# Mutations in a minibinder against a RelE/ParE family toxin

The target is a type II toxin-antitoxin system RelE/ParE family toxin from the Parcubacteria group.

Target sequence: MYTIKIHQAVKKTLLKYPIQVRRDFEKVVEAFRQNPFTPYIKIKKLEKPLIGYRYKMHPYRIAYTVNTETKTVYIYDFFHRGRGYR

Starting binder sequence: NIVRRIMRRFAGMSREEQIRFMRRIARVYNAISRQFKRTPKGSPEAIRLRRIADFLMNILINMMLKMRRDYGGGPEPSALSLFEALLRPNQ

Folding the sequences together gives this model.
């Protein structure tokens, strides 16, 4: 249902990770196609100054925005929990 | 390339100018998104509106990431806060 757009920087970052990390990321993308707001326990609104939400894909985080009007998810960052938004 | 030109100009702006520019882009993005919702799905107009919305969001993301790199160790509240408020289309 939702279209998934992935920022080029995220694509580049994922190429540096082992195949299992990329496979786990793809599972999250497929879940977002159906509903980018579930499961709610893995999702929190990002703290200022950032926008959107983060999905917990332990030990990593996926930062994204959602446009419910166009049914589009914009994944804009992928990072390790301890190295956040440096 | 048009994205690179926009980002070069953005980088040369003062912080206040960057905030105003992001606000303007966010307003256009929200208006495009609302028009898309009113447009028949699959129509040529809806396809065009989606492409415009996607382009505008990509620009906003690049701008936000630039500002986070430049100001991420300290407060950068106003542009990002307004950006968040303006991008809640289910009002």
């Amino acid at each position: 249902m939702y279209t998934i757009k992935i920022h080029q920087a995220v694509k580049k970052t994922l190429l540096k990770y082992p195949i299992q990390v990329r496979r786990d990321f793809e599972k999250v993308v497929e879940a977002f196609r159906q509903n980018p707001f579930t499961p709610y326990i893995k999702i929190k609104k990002l703290e200022k100054p950032l926008i959107g939400y983060r999905y917990k894909m332990h030990p990593y985080r996926i930062a994204y925005t959602v446009n419910t009007e166009t049914k589009t998810v914009y994944i804009y960052d992928f990072f390790h929990r301890g190295r956040g938004y440096r | 390339n048009i994205v690179r030109r926009i980002m070069r100009r953005f980088a040369g702006m003062s912080r206040e100018e960057q905030i105003r520019f992001m606000r303007r882009i966010a307003r256009v993005y929200n208006a495009i998104s609302r028009q898309f919702k009113r447009t028949p799905k699959g129509s040529p107009e809806a396809i065009r509106l989606r492409r415009i919305a996607d382009f505008l969001m990509n620009i906003l993301i690049n701008m936000m990431l630039k500002m986070r790199r430049d100001y991420g160790g300290g407060p950068e509240p106003s542009a990002l806060s307004l950006f968040e408020a303006l991008l809640r289309p289910n009002q």

All structures and binding effects described here are predicted by computation, and none has been measured.

## Round 1: R50→K

Predicted affinity after R50→K, in binder helix 3, stands far above that of the starting design. Arginine packs against target T3 and hydrogen-bonds to T3, T72 and the T70 backbone. The shorter lysine keeps only the T72 bond and sits near the like charge of target K5. Elsewhere, binder R88 is no longer close to target K45, which may relieve repulsion, but the local contacts do not explain the gain. This variant becomes the parent, the design on which further mutations are made.

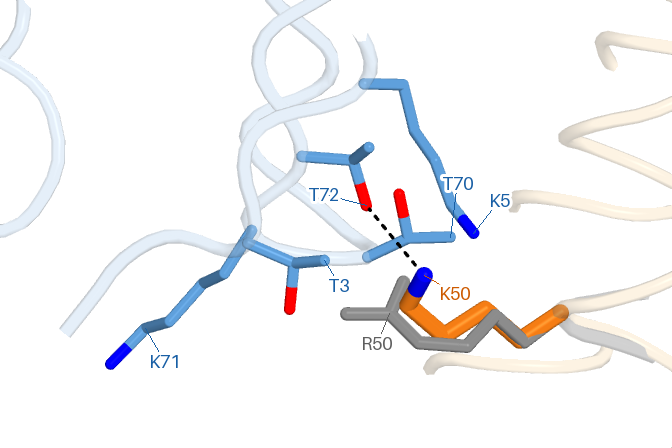
R50→K, with the old side chain in gray, the new one in orange, and target T3, K5, T70, K71 and T72 in blue. In every panel, a dashed line is a polar contact in that particular model; the text follows the consensus of the predictions, so the two can differ.

## Round 2: Y29→R and I61→K

The variant carrying Y29→R in helix 2 and I61→K in helix 3 is modelled as a severely compromised binder, and the parent is kept. Y29 gives up its hydrogen bond to target N67, and I61 its packing against target Y76. The binder adopts a different pose in which neither charged replacement finds a lasting partner. Either loss could be responsible.

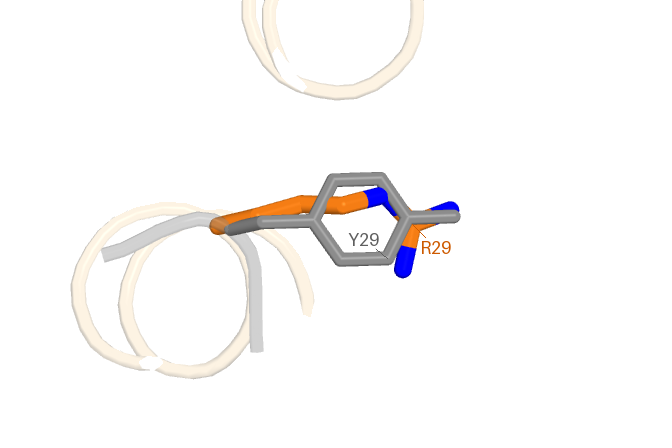
Y29→R, with the old binder overlaid on the new pose and no target residue near enough to draw.

## Round 3: K50→Y and N62→W

Together, K50→Y and N62→W in helix 3 weaken predicted binding and are dropped. Y50 retains the hydrogen bond to target T72 and packs against K5, T70 and T72. W62 trades a hydrogen bond to target H7 for packing along H7, Q8 and A9. The pose shifts and binder D54 loses its bond to target Y74, so the added aromatic surface may not repay the polar contacts it displaces.

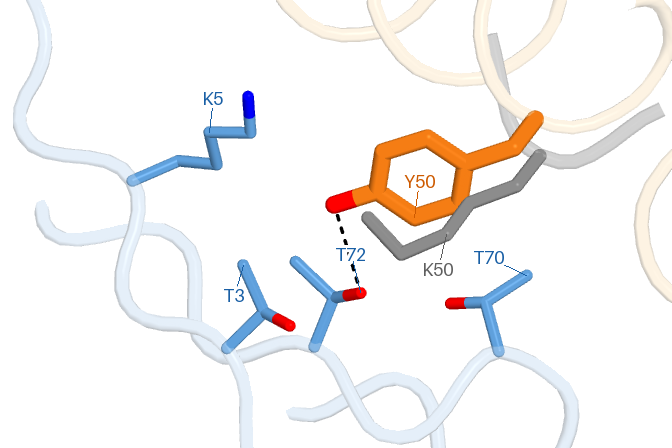
K50→Y beside target T3, K5, T70 and T72.

## Round 4: M57→N and E84→K

Computed affinity after M57→N in helix 3 and E84→K in helix 4 falls far below that of the parent, which stays. Methionine spans target T65 and Y74, whereas the shorter, polar asparagine reaches only Y74. Binder position 84 moves from target I51 to E47 as the pose shifts. Reduced nonpolar packing is a plausible cause, though the two effects cannot be separated.

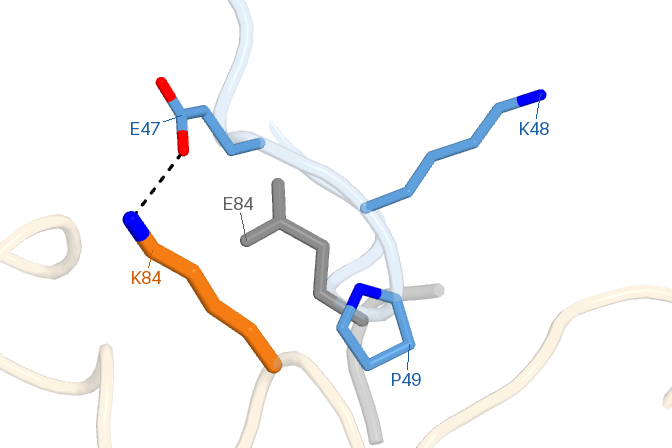
E84→K near target E47, K48 and P49, with the old binder overlaid on the new pose.

## Round 5: R68→I and L80→Y

With R68→I in helix 3 and L80→Y in helix 4, the variant is predicted to be a much poorer binder and is set aside. R68 lies against target L50, close to the like charge of R86, while I68 contacts target P49 in a shifted pose. Y80 keeps leucine's contact with target P49 and adds K48. A possible repulsion disappears, so these contacts offer no clear reason for so large a loss.

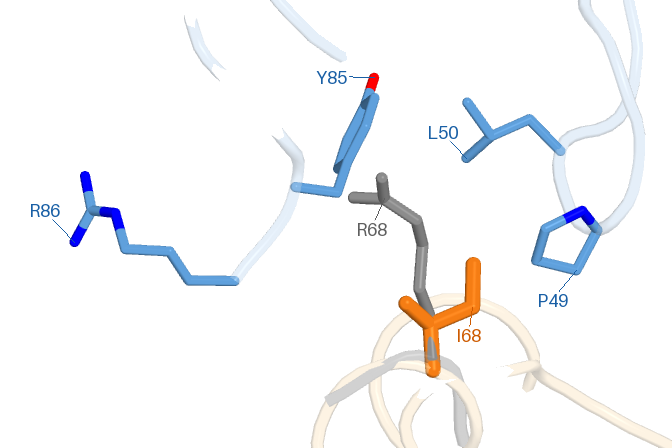
R68→I with target P49, L50, Y85 and R86.

## Round 6: F36→S and F83→M

Combining F36→S in helix 2 with F83→M in helix 4 greatly weakens modelled binding, and neither is kept. The F36 ring rests on target E69 and T70, which the small serine hardly reaches. M83 preserves the packing against target I51. The pose shifts, and several polar contacts form while the bond from binder D54 to target Y74 breaks. Removal of the ring at 36 is the likelier cause, although this pair does not isolate it.

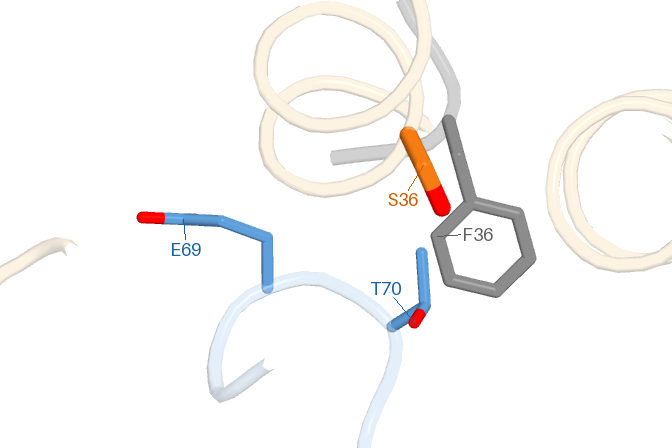
F36→S beside target E69 and T70.

## Round 7: D54→E

Expected affinity after D54→E in helix 3 stands far below that of the parent, so aspartate stays. D54 packs against target K5 and Y74, forming a salt bridge with the first and a hydrogen bond with the second. Glutamate retains only the K5 packing. Binder N58 takes over the bond to target Y74, and binder K50 switches from target T72 to T3 and the T70 backbone. Since the charge is unchanged, the extra methylene probably misplaces the carboxylate.

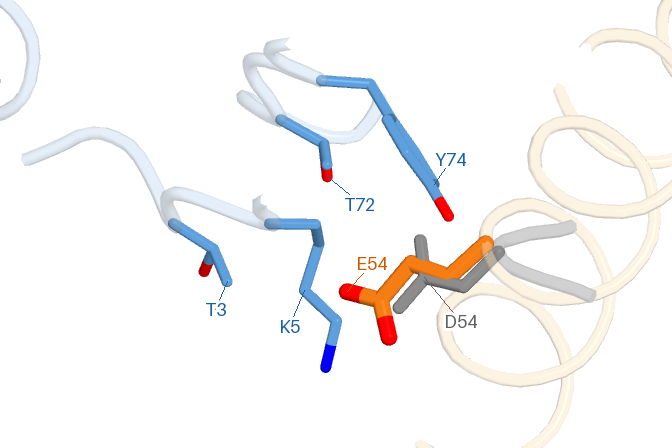
D54→E with target T3, K5, T72 and Y74.

## Round 8: I61→V and M64→F

The helix 3 variant with I61→V and M64→F behaves as a compromised binder in the prediction and is not retained. V61 touches target H7 and Y74 in addition to Y76. M64 bridges target L50, I51 and Y76, but F64 contacts only Y76. The pose shifts, and binder N58 again replaces D54 in bonding to target Y74. A rigid ring may fit here less well than flexible methionine, though valine could also contribute.

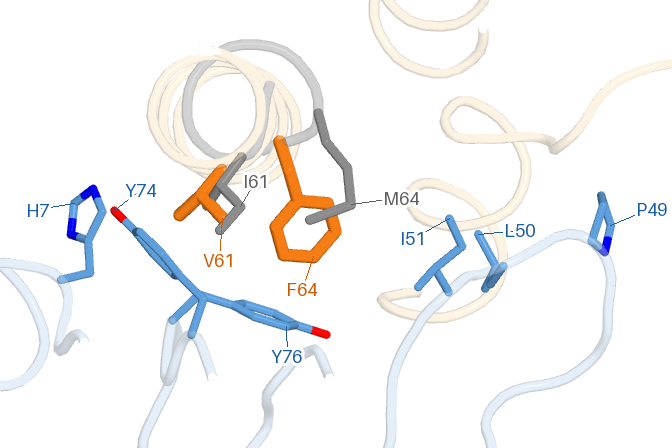
I61→V and M64→F among target H7, P49, L50, I51, Y74 and Y76.

## Round 9: F36→L

F36→L in helix 2 sharply weakens predicted binding, and the parent stands. Phenylalanine packs against target E69 and T70, but the leucine variant cannot be placed reliably on the target, so its contacts are unknown. The result suggests that hydrophobicity alone is insufficient and that this target loop favors a broad, flat ring.

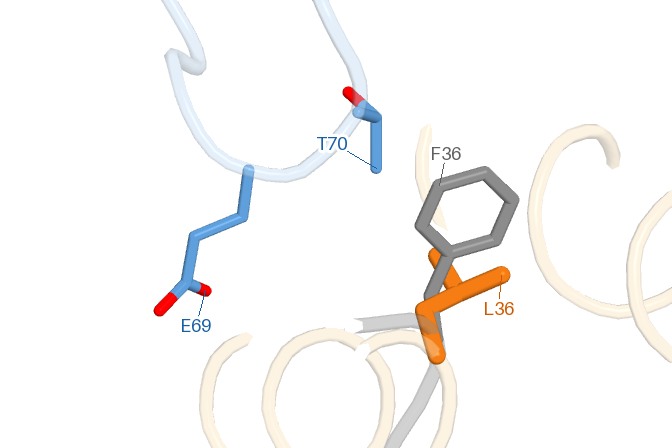
F36→L near target E69 and T70, with the variant overlaid on the earlier design's pose.

## Round 10: Y29→K and F36→H

Modelled affinity after Y29→K and F36→H, both in helix 2, lies far below that of the parent, and both are discarded. In the parent, Y29 hydrogen-bonds to target N67 and F36 covers target E69 and T70. The variant yields no trustworthy bound arrangement. Histidine's smaller, more polar ring may be a poor substitute, but the loss of tyrosine could matter as much.

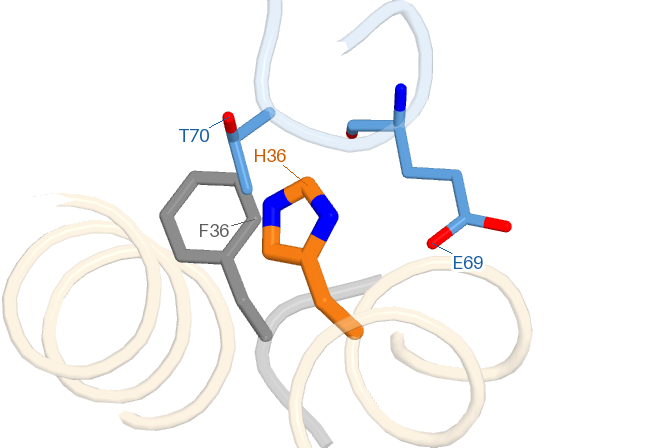
F36→H with target E69 and T70.

## Round 11: L80→I

Variant L80→I, in helix 4, is computed to be a weaker binder and is not carried forward. Leucine packs against target P49, whereas isoleucine only grazes target L50 in a shifted pose. The two side chains are the same size, so branching next to the backbone may alter how this helix sits.

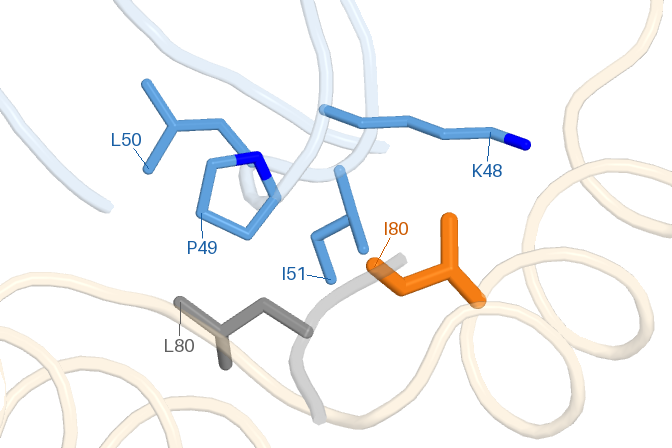
L80→I near target K48, P49, L50 and I51, with the old binder overlaid on the new pose.

## Round 12: L65→H and E84→A

L65→H in helix 3 and E84→A in helix 4 together strengthen predicted binding, giving a new parent. L65 packs against target Y76, while H65 hydrogen-bonds to that residue's backbone and contacts target A9. A84 keeps glutamate's contact with target I51 and adds L50. The pose shifts, and binder R88 also meets target I51. The new hydrogen bond and an uncharged methyl group against the hydrophobic loop may both help, but neither is tested alone.

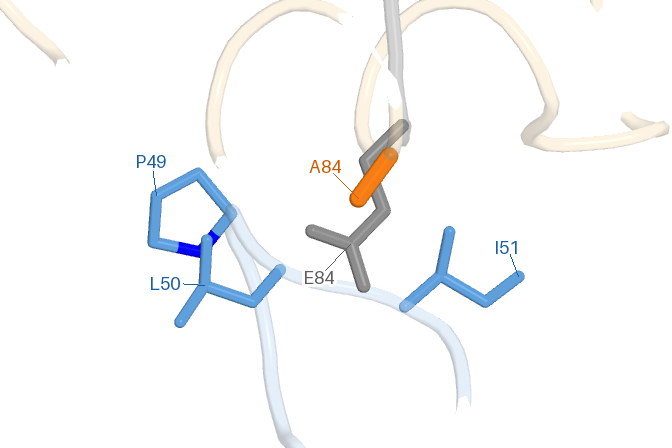
E84→A near target P49, L50 and I51, with the old binder overlaid on the new pose.

## Round 13: L80→F and F83→L

Predicted affinity after L80→F and F83→L in helix 4 stands below that of the new parent, which is kept. Both positions pack against target Y76 in this parent and still do in the variant, where F80 also reaches target L50, A63 and Y85. However, hydrogen bonds from binder Y29 to target Y74 and from binder N58 to target H7 disappear. The extra bulk at 80 or the missing ring at 83 may disturb the wider fit.

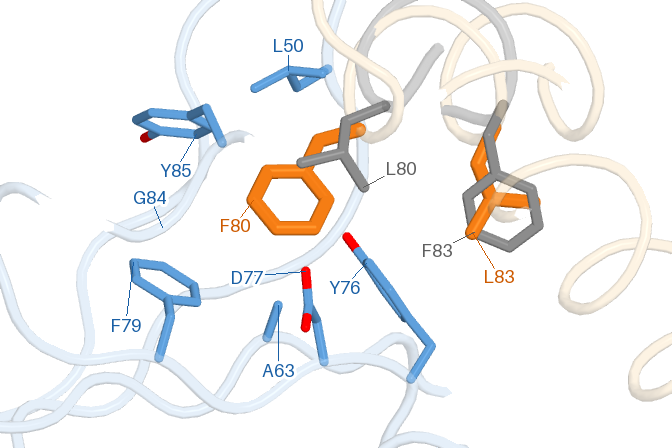
L80→F and F83→L among target residues including L50, A63, Y76 and Y85.

## Round 14: Y29→L

Variant Y29→L, in helix 2, is modelled as a compromised binder, so tyrosine remains. In this parent, Y29 hydrogen-bonds to target N67 and Y74 and packs against Y74. Leucine has no hydroxyl and only brushes N67. The pose shifts, and binder N58 and H65 lose their respective contacts with target H7 and A9. Tyrosine's reach and polar tip appear to suit this site.

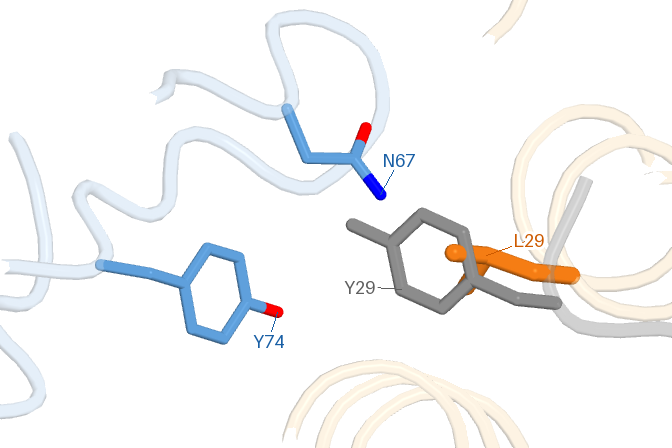
Y29→L beside target N67 and Y74.

## Round 15: F36→Y

F36→Y in helix 2 leaves predicted binding about the same, and the parent keeps phenylalanine. Tyrosine rests on the same target residues, E69 and T70, and binder K37 gains a salt bridge to E69. Set against the leucine result, this suggests that the six-membered aromatic ring is what matters and that the hydroxyl is merely tolerated.

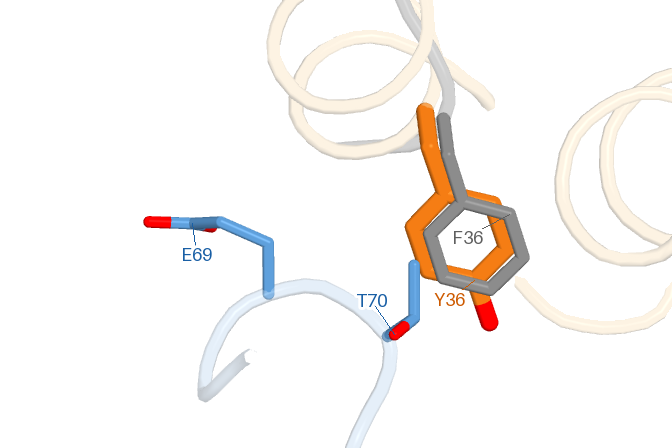
F36→Y beside target E69 and T70.

## Round 16: R68→Y and L87→Y

Computed affinity after R68→Y in helix 3 and L87→Y in helix 4 is below that of the parent, and the pair is dropped. R68 forms a salt bridge with target D77, which the neutral Y68 replaces with a glancing contact at target Y85. Binder position 87 remains marginal, moving from target I51 and T65 to N67. The lost charge pair may explain the decline, although the shifted pose also takes binder F83 from target Y76 to I51.

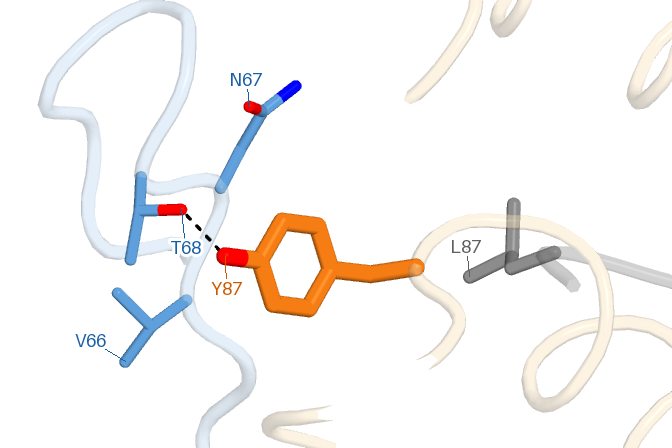
L87→Y near target V66, N67 and T68, with the old binder overlaid on the new pose.

## Round 17: Y29→D and S78→I

The variant with Y29→D in helix 2 and S78→I in the loop before helix 4 is expected to bind far more weakly, leaving the parent in place. The short aspartate scarcely reaches target N67 and loses tyrosine's hydrogen bonds to N67 and Y74. S78 packs against target Y85, but I78 has no consistent partner. Both mutations remove contacts, and either may drive the loss.

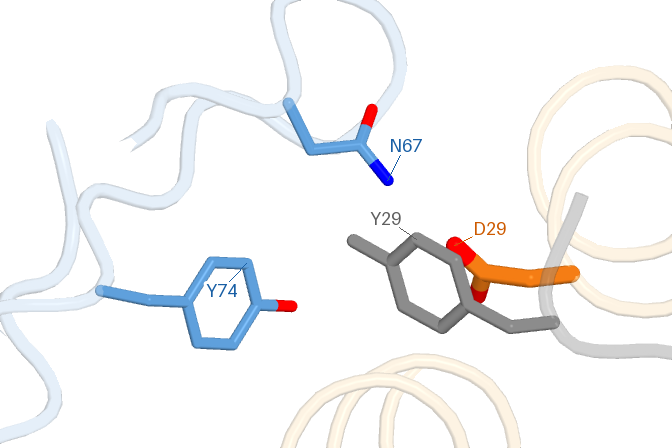
Y29→D with target N67 and Y74.

## Round 18: N62→S and L80→A

N62→S in helix 3 and L80→A in helix 4 strengthen modelled binding, and both enter the parent. Serine keeps asparagine's hydrogen bond to target H7 and adds a backbone-mediated one. A80 gives up leucine's packing against target Y76 and only skims Y85.

Elsewhere, binder A84 gains a backbone-to-backbone hydrogen bond with target I51, K37 a salt bridge with target E69, and M57 packing against target T65. Binder Y29 and N58 release target Y74 and H7, respectively. Less bulk at 80 may let helix 4 settle against the target loop, but the gain belongs to the pair.

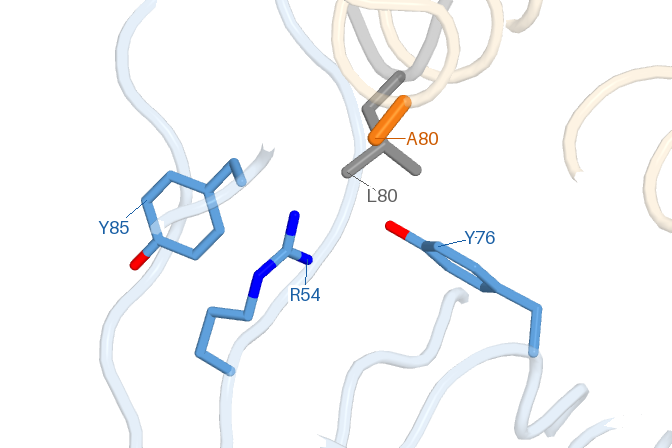
L80→A with target R54, Y76 and Y85.

## Round 19: M57→A and A84→L

Predicted affinity after M57→A in helix 3 and A84→L in helix 4 stands below that of the parent, so neither is adopted. A57 keeps methionine's contact with target Y74 but not T65. L84 packs against target L50, G52 and Y76, yet lacks alanine's backbone hydrogen bond to target I51. Lost reach at 57 and excess bulk at 84 are both plausible causes.

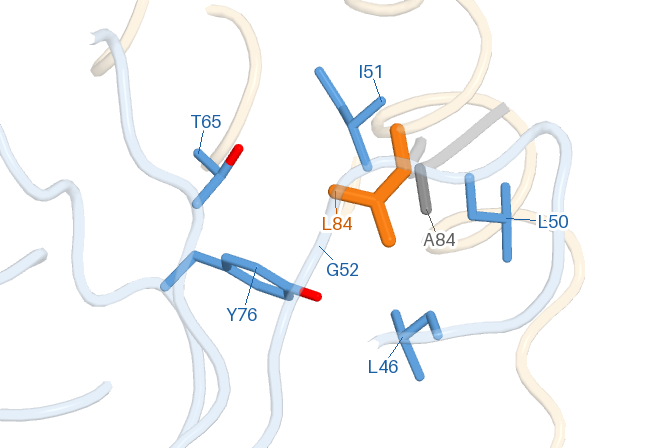
A84→L among target L46, L50, I51, G52, T65 and Y76.

## The resulting design

The best design overall is the round 18 variant, which carries R50→K, N62→S, L65→H, L80→A and E84→A. Its predicted binding is far stronger than that of the starting design, and its interface is modelled with confidence.

Final sequence: NIVRRIMRRFAGMSREEQIRFMRRIARVYNAISRQFKRTPKGSPEAIRLKRIADFLMNILISMMHKMRRDYGGGPEPSAASLFAALLRPNQ

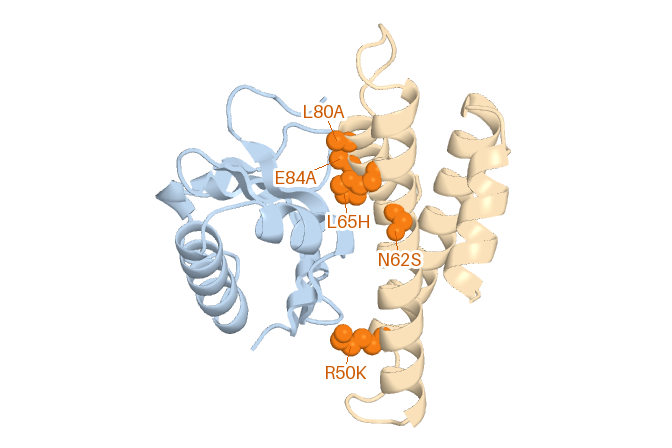
The whole final complex, with the target in pale blue, the binder in pale orange, and side chains that differ from the start as orange spheres.

## What the predictions favor

In binder helix 2, the predictions favor phenylalanine or tyrosine at 36, lying on target E69 and T70, and tyrosine at 29, hydrogen-bonded to target N67. Binder S33 and K37 add polar contacts to the same region but are not varied.

Helix 3 carries much of the interface. The clearest preferences, each shown by a single mutation, are lysine over arginine at 50, beside target T72, and aspartate over glutamate at 54, facing target K5 and Y74. Paired mutations support nonpolar M57, I61 and M64 over target Y74 and Y76. They also support polar partners around that patch: S62 for target H7, H65 for the target Y76 backbone, and R68 for target D77.

In helix 4, the favored design has alanine at 80 and 84, with A84 close against target L50 and I51, while F83 packs against target Y76. These preferences also rest mainly on paired mutations.

The predictions argue against removing the aromatic rings at 29 and 36 or lengthening the acid at 54. Less directly, they disfavor polar replacements at 57 and 61 and bulky side chains at 62, 80 and 84. Several larger side chains touch more of the target in variants with weaker predicted binding, so added contact alone is a poor guide to improvement.